The target was a bacterial DUF4258 domain-containing protein, possibly a single domain of a longer chain. Its site spanned strands, loops and a charged helical face.

Target sequence: MAVRFHPHAQERMSERGATEDEVKATVQQGEQFAAKFGRTGFRRNFALDGEWRGRHYKTKQVEAYAAQEGTDWLVITVITRFF

Starting antibody Fv: VH: EVQLQESGPSLVKPSQTLSLTCSVTGDSITYFAWSWIRKFPGNKLEYMGYIDLNGNTSYHPSLKSRISITRDTSKNQYYLQLNSVTTEDTATYYCARDGDNYWGQGTSVTVSS VL: DIVLTQSPATLSVTPGDSVSLSCRASQSVDPYLHWYQQKSHESPRLLIKYAIDRSSGIPSRFSGSGSGTDFTLSINSVETEDFGMYFCQQDATDTITFGGGTKLEIK

Modelled complex:
């Protein structure tokens, strides 16, 4: 199983502070759920204990939204939450 | 850069079928939902329906008996068919990629005898 | 389906004025309420997504607020390029709907 990134997702990852490794781990090891428009969602929390945009957070949650390509996944977008 | 362009007739007679094409460049249509929206005289918008990344559709209930949205991923196009048109279907028709800000320029369709 | 009621139908203002446009939903749509602008002879342009999130490239004078069934688009210090139609849209269900629109026009 390969995880690929649509250019749209790469832009969102940069803007929202999600690394490729975090997104790959989210798709491979995260909680899977049905998302809007026929997409598949994946969610995973990561220990951060660090700063994002000048504020300290304990946890980064990554959500990846993907389309299936055979046995592989194409990530279309990501959302991050910090807490 | 993603671009959408509507094409089809500008004049259709009552009771006929309106058929429109949206041609998409700059990205594959496979991975997003794609919609048709129309703007009536008097500046009212109606969301007609969408086709999702699996080819499944959802339509506005008022149109469900006469609307069809389909796609051809090999041509990177998706289509609107609206059966049994009346003068009340006169509008500007837009194609759009759902979830972001990509819209076609719109195509004006008049239904008249 | 979910009915979105926009008020007022028309706002007549002078450039520099600040305005608020209302969108009221027949049931909760949180957070799936979006705002579009449409100028004459142009396609709709997404301003605000998810009630409060300004779309890329949208000036900071536009802001969204509200929750549940009551939502507001605010424009601080209206500029001449802001005149046109404003629509709210919900996609909380598979039946996506627009509000009736508010026309922002020069006084």
């Amino acid at each position: 199983m390969a995880v690929r990134f649509h250019p749209h997702a790469q832009e969102r990852m940069s803007e929202r502070g999600a690394t490729e490794d975090e997104v790959k781990a989210t798709v491979q090891q995260g909680e899977q759920f049905a998302a809007k428009f026929g997409r598949t969602g994946f969610r995973r929390n990561f220990a951060l204990d660090g700063e994002w945009r000048g504020r300290h957070y304990k946890t980064k949650q990554v959500e990846a939204y993907a389309a299936q390509e055979g046995t592989d996944w194409l990530v279309i977008t990501v959302i991050t939450r910090f807490f | 850069e993603v671009q959408l362009q509507e094409s089809g007739p500008s004049l259709v007679k009552p009771s006929q079928t309106l058929s429109l094409t949206c041609s998409v460049t700059g990205d594959s249509i496979t991975y997003f939902a794609w919609s048709w929206i129309r703007k009536f005289p008097g500046n009212k918008l109606e969301y007609m329906g969408y086709i999702d990344l699996n080819g499944n559709t959802s339509y506005h209930p008022s149109l469900k008996s006469r609307i069809s949205i389909t796609r051809d991923t090999s041509k990177n196009q998706y289509y609107l068919q609206l059966n049994s048109v009346t003068t009340e279907d006169t509008a500007t028709y837009y194609c759009a990629r759902d979830g972001d800000n990509y819209w076609g320029q719109g195509t004006s369709v008049t239904v008249s005898s | 389906d979910i009915v979105l009621t926009q008020s007022p139908a028309t706002l007549s203002v002078t450039p520099g004025d600040s305005v608020s446009l209302s969108c009221r939903a027949s049931q909760s749509v949180d957070p799936y309420l979006h705002w579009y602008q449409q100028k004459s002879h142009e396609s709709p342009r997404l301003l605000i997504k998810y009630a409060i999130d300004r779309s890329s490239g949208i000036p900071s004078r536009f802001s969204g607020s509200g929750s549940g069934t009551d939502f507001t688009l605010s424009i601080n210090s209206v500029e001449t390029e802001d005149f046109g139609m404003y629509f709210c849209q919900q996609d909380a269900t598979d039946t996506i709907t627009f509000g009736g629109g508010t026309k922002l026009e020069i006084k």

All structures and outcomes here were computed, and none was checked by experiment. Numbering is sequential along each chain. Binder residues are marked heavy or light, and unmarked residues belong to the target.

At the start, heavy A33, Y50, D52, L53 and D98 surrounded the target's loop residue F37. Heavy Y31 and heavy F32 rested on I76, while the light chain met K36. Edits were carried forward only when they improved the working design.

Round 1 tried heavy F32->L and heavy D52->Y, and the variant was predicted to associate less readily than the working design. Heavy F32 in CDR-H1 had covered H6 and I76, and heavy D52 in CDR-H2 had touched F37. No reliable pose emerged to show what replaced those contacts.

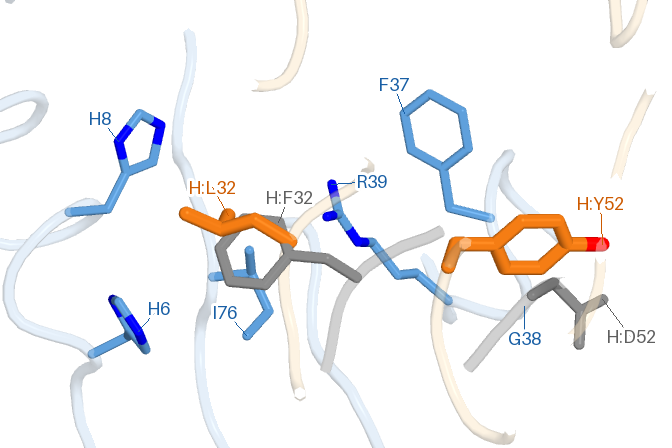
Heavy F32->L and heavy D52->Y near H6, F37 and I76, with old side chains gray, new ones orange and target residues blue. Here and below, any dashes link polar atoms that lie close in one sampled model; the text goes by what most predictions agree on, which may be fewer bonds.

Following heavy D52->W and light D91->E in round 2, the complex showed greatly impaired predicted binding. The aspartates had supplied an F37 contact and a backbone hydrogen bond to K36, respectively. Tryptophan may have crowded that loop, but the pose was too uncertain to tell.

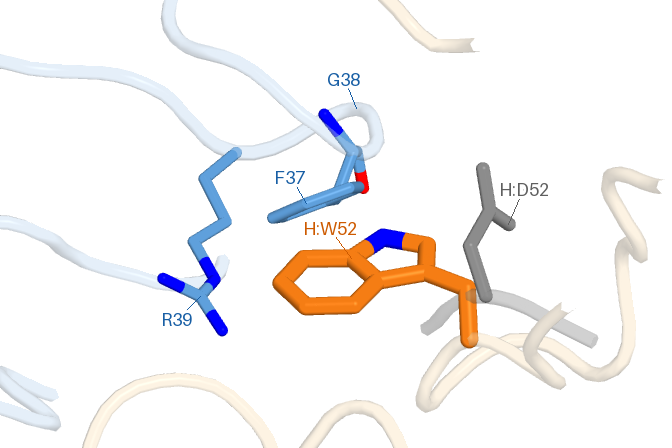
Heavy D52->W beside F37, G38 and R39.

With heavy D27->L and heavy D98->W, the round 3 binder was expected to bind less avidly. Leucine could not reproduce heavy D27's hydrogen bond to H6, and tryptophan added bulk where CDR-H3 met F37. Neither new residue could be placed with confidence.

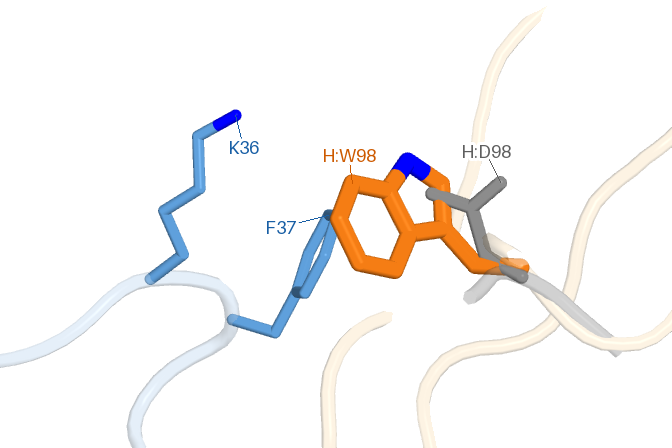
Heavy D98->W near K36 and F37, with the variant laid onto the earlier design's pose.

Round 4 combined heavy D27->Y, heavy Y31->T and heavy A33->I, and was predicted to associate far less readily. Heavy Y31 had lain across A67, L74 and I76 and hydrogen-bonded to E69. Threonine's shorter reach was one plausible cost, though the docking was unresolved and the H6 and F37 contacts were also edited.

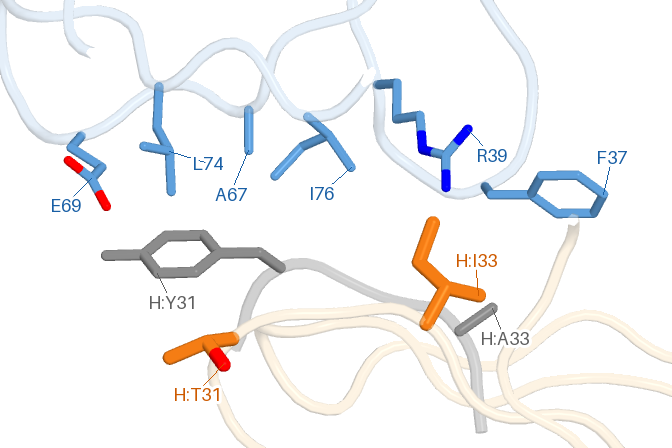
Heavy Y31->T and heavy A33->I with F37, E69, L74 and I76.

After heavy D98->E and light Y32->R in round 5, modelled binding improved, and both edits were kept. The new residues still touched F37 and K36, respectively. Elsewhere, heavy L53 lost its packing against F37, and light D94 gained a salt bridge to K36. That charge pair may have helped, but neither edit was tested alone.

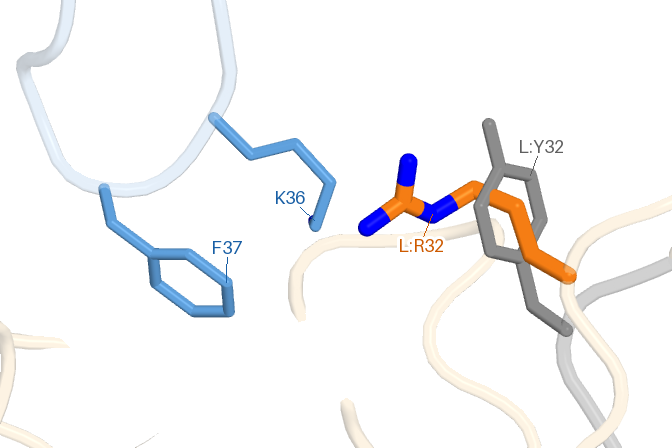
Light Y32->R beside K36 and F37.

The round 6 binder, carrying heavy F32->Y, heavy A33->V and heavy R97->Q, was expected to bind much less avidly. The first two edits enlarged residues facing H6, I76 and F37, and the third removed a charge that only grazed H8. Without a dependable pose, the cause remained open.

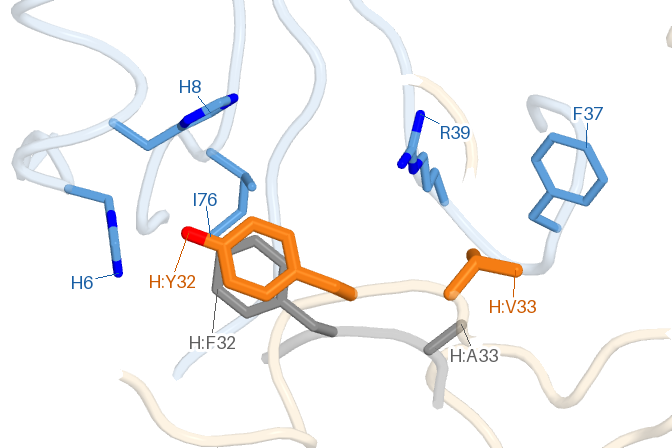
Heavy F32->Y and heavy A33->V near H6, F37 and I76.

Round 7 paired heavy F32->L with light Y50->G, giving a variant predicted to associate less readily. The leucine kept I76 but lost H6, while glycine gave up the tyrosine's contact with I79. Thinner packing at either spot could explain the decline.

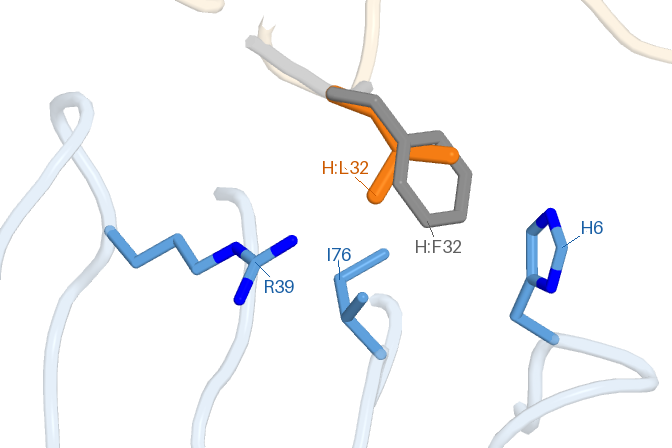
Heavy F32->L with H6, R39 and I76.

Following heavy D52->E, heavy D100->Y and light R32->Y in round 8, computed binding was impaired. The glutamate still met F37, but neither tyrosine held a steady contact, whereas their predecessors had brushed H8 and packed against K36. Heavy E98 gained a salt bridge to R39, perhaps outweighed by packing lost at G38 and K36.

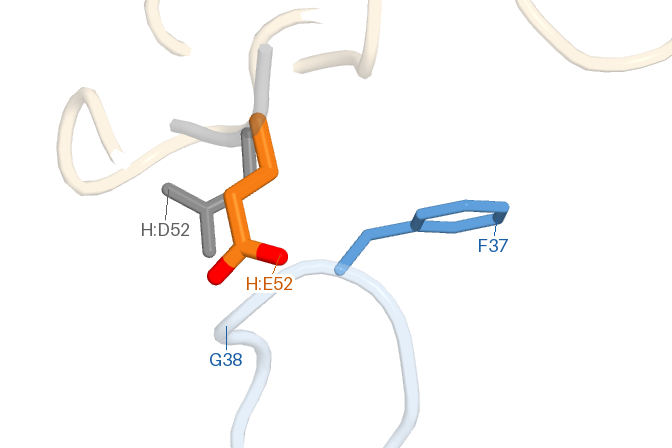
Heavy D52->E beside F37 and G38.

With heavy L53->Q and heavy N56->D, the round 9 binder was expected to bind less avidly. Glutamine lost the leucine's A67 contact but hydrogen-bonded to R39 and the backbone of F37 and G38. Heavy position 56 had no stable contact before or after, so the contacts did not readily explain the result.

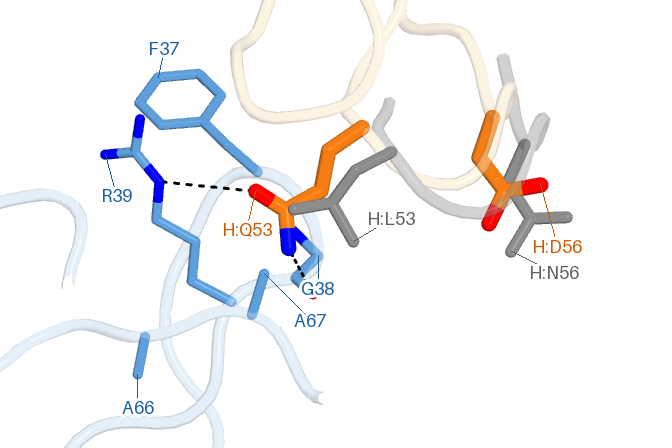
Heavy L53->Q and heavy N56->D with F37, G38, R39 and A67.

Round 10 introduced heavy A33->L and light R32->Y, and the variant was predicted to associate far less readily. The old residues had touched the neighbouring F37 and K36. No trustworthy pose showed how that loop received their replacements.

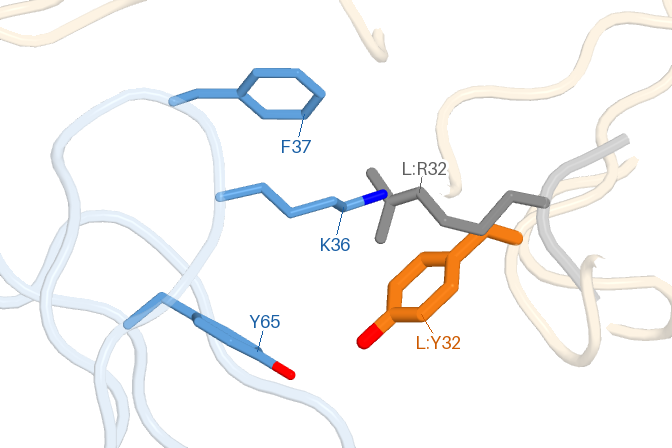
Light R32->Y near K36, F37 and Y65.

After heavy A33->N, heavy L53->V and heavy R97->K in round 11, predicted binding fell sharply. A polar amide may have suited the F37 ring poorly, and valine shortened a side chain that had reached G38, R39 and A67. The uncertain pose left both explanations tentative.

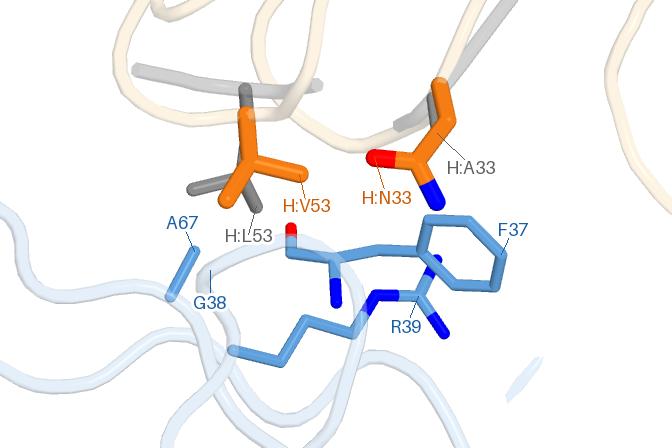
Heavy L53->V and heavy A33->N near F37, R39 and A67.

The round 12 binder, with heavy D52->V, light Y50->F and light D94->Q, was expected to bind far less avidly. Valine and phenylalanine preserved the contacts with F37 and I79, but neutral glutamine hardly reached K36. The lost salt bridge was a likely contributor, and heavy L53 also slipped off G38.

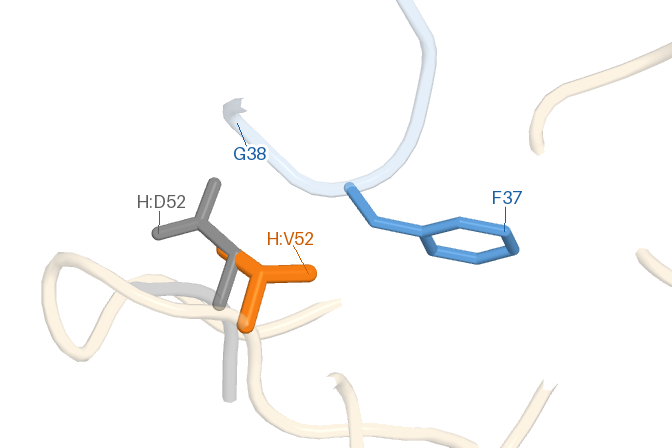
Heavy D52->V beside F37 and G38.

Round 13 tried heavy D27->K and heavy Y31->D, and was predicted to associate much less readily. The old pair had hydrogen-bonded to H6 and E69, with the ring covering L74 and I76. Aspartate probably sacrificed that cover and brought a like charge toward E69, although no reliable pose confirmed it.

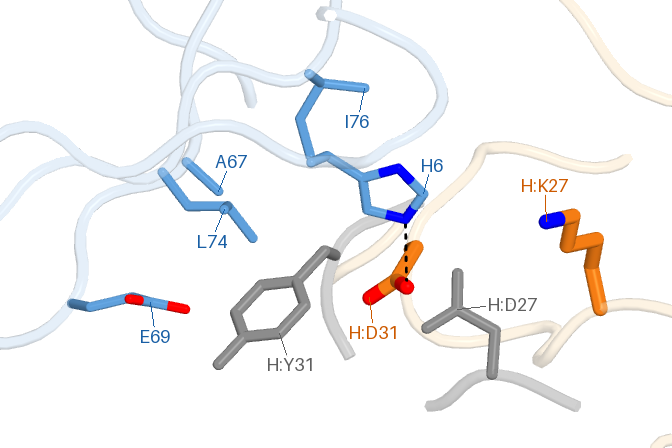
Heavy Y31->D and heavy D27->K with H6, E69, L74 and I76.

Following heavy F32->L, heavy A33->L and heavy L53->Q in round 14, modelled binding improved greatly, and all three entered the working design. Heavy L32 added H8 to the H6 and I76 contacts, and heavy L33 offered F37 a larger hydrophobic partner. Heavy Q53 retained A67 while hydrogen-bonding to R39 and the backbone of F37 and G38. Heavy E98 traded F37 for a salt bridge to R39, heavy D52 left F37, and heavy Y31 lost its bond to E69. Each edit had appeared in a losing combination, which suggested that they either fitted together or had been held back by their earlier partners.

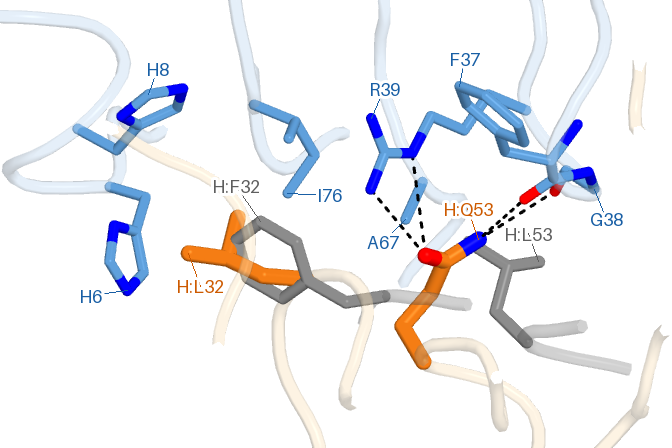
Heavy L53->Q and heavy F32->L with H6, H8, F37, G38, R39 and I76.

With heavy N54->I and light Y50->Q, the round 15 binder was expected to bind far less avidly. Isoleucine lost a faint G38 contact, and glutamine skimmed R16 and I79 where tyrosine had skimmed R12 and R16. The damage may have been indirect, since heavy Q53 lost its hydrogen bond to R39 and light D53 its salt bridge to R16.

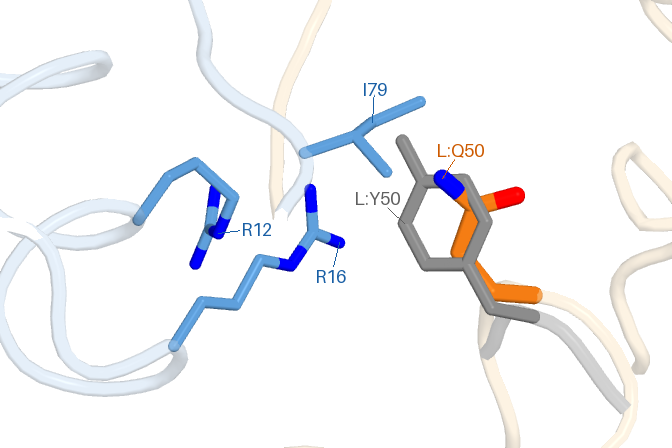
Light Y50->Q near R12, R16 and I79.

Round 16 combined light R32->Y and light T93->F, and the variant was predicted to associate more readily, so both were kept. The restored tyrosine rested on I79 and removed a positive charge close to K36, plausibly easing repulsion in this pose. Phenylalanine, like threonine, only brushed K36 and F37. Heavy L33 gained R39, heavy Q53 gained I76, and heavy N54 bonded to the G38 backbone. The same reversion had featured in losing rounds 8 and 10, so any benefit seemed to depend on context.

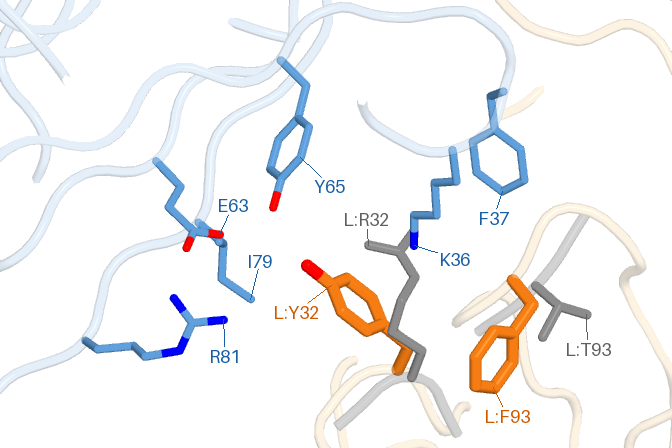
Light R32->Y and light T93->F with K36, F37 and I79.

After heavy N54->Q, light D53->E and light D94->L in round 17, computed binding was severely impaired. The longer amide lost its bond to G38, and glutamate bridged only R16 where aspartate had also reached R53. Leucine touched F37 but surrendered the K36 contact and the hydrogen bond to the F37 backbone. Heavy Q53 also lost bonds to G38 and R39, suggesting a polar network sensitive to side-chain geometry.

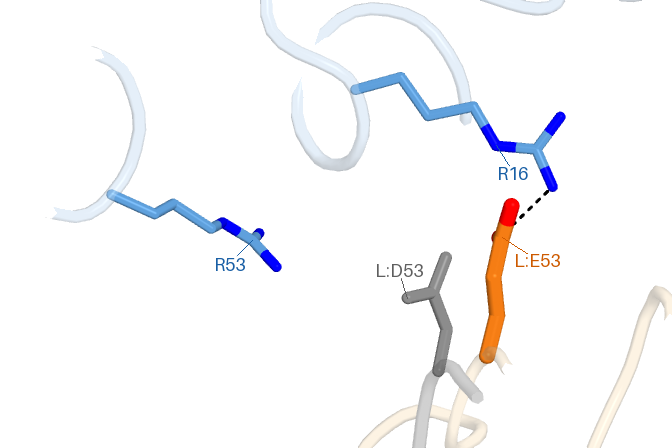
Light D53->E beside target R16 and R53.

The best design came from round 16 and was predicted to bind far better than the start. It carried heavy F32->L, A33->L, L53->Q and D98->E, plus light T93->F, with light Y32 restored.

Final sequence: VH: EVQLQESGPSLVKPSQTLSLTCSVTGDSITYLLWSWIRKFPGNKLEYMGYIDQNGNTSYHPSLKSRISITRDTSKNQYYLQLNSVTTEDTATYYCAREGDNYWGQGTSVTVSS VL: DIVLTQSPATLSVTPGDSVSLSCRASQSVDPYLHWYQQKSHESPRLLIKYAIDRSSGIPSRFSGSGSGTDFTLSINSVETEDFGMYFCQQDAFDTITFGGGTKLEIK

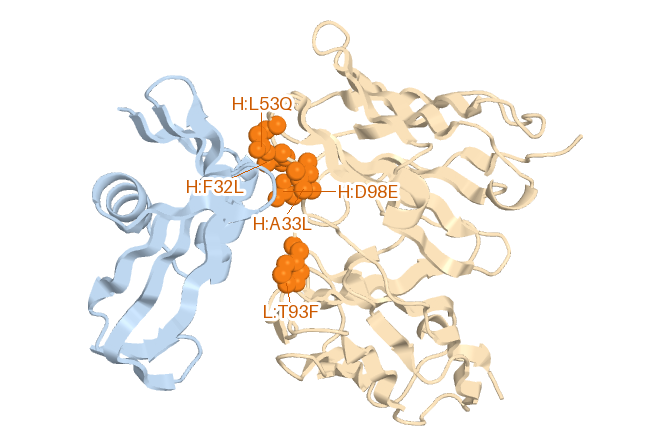
The final complex, with the target pale blue, the binder pale orange and side chains differing from the start as orange spheres.

For this target, the predictions favored hydrophobic packing bordered by well-fitted polar contacts. They preferred, as a set, leucine at heavy 32 against H6, H8 and I76, leucine at heavy 33 against F37, and glutamine at heavy 53 bonding to the loop backbone and R39. Tyrosines at heavy 31 and 50 and light 32 and 50 covered L74, F37 and I79. Acidic side chains suited the target's basic ones, with heavy E98 at R39, light D53 at R16 and R53, and light D94 at K36.

The predictions disfavored combinations that shrank heavy Y31, put aromatics at heavy 52, neutralized light D94, or replaced heavy D27, heavy N54 or light Y50. Because every round changed several residues, these preferences applied to combinations more securely than to any single edit.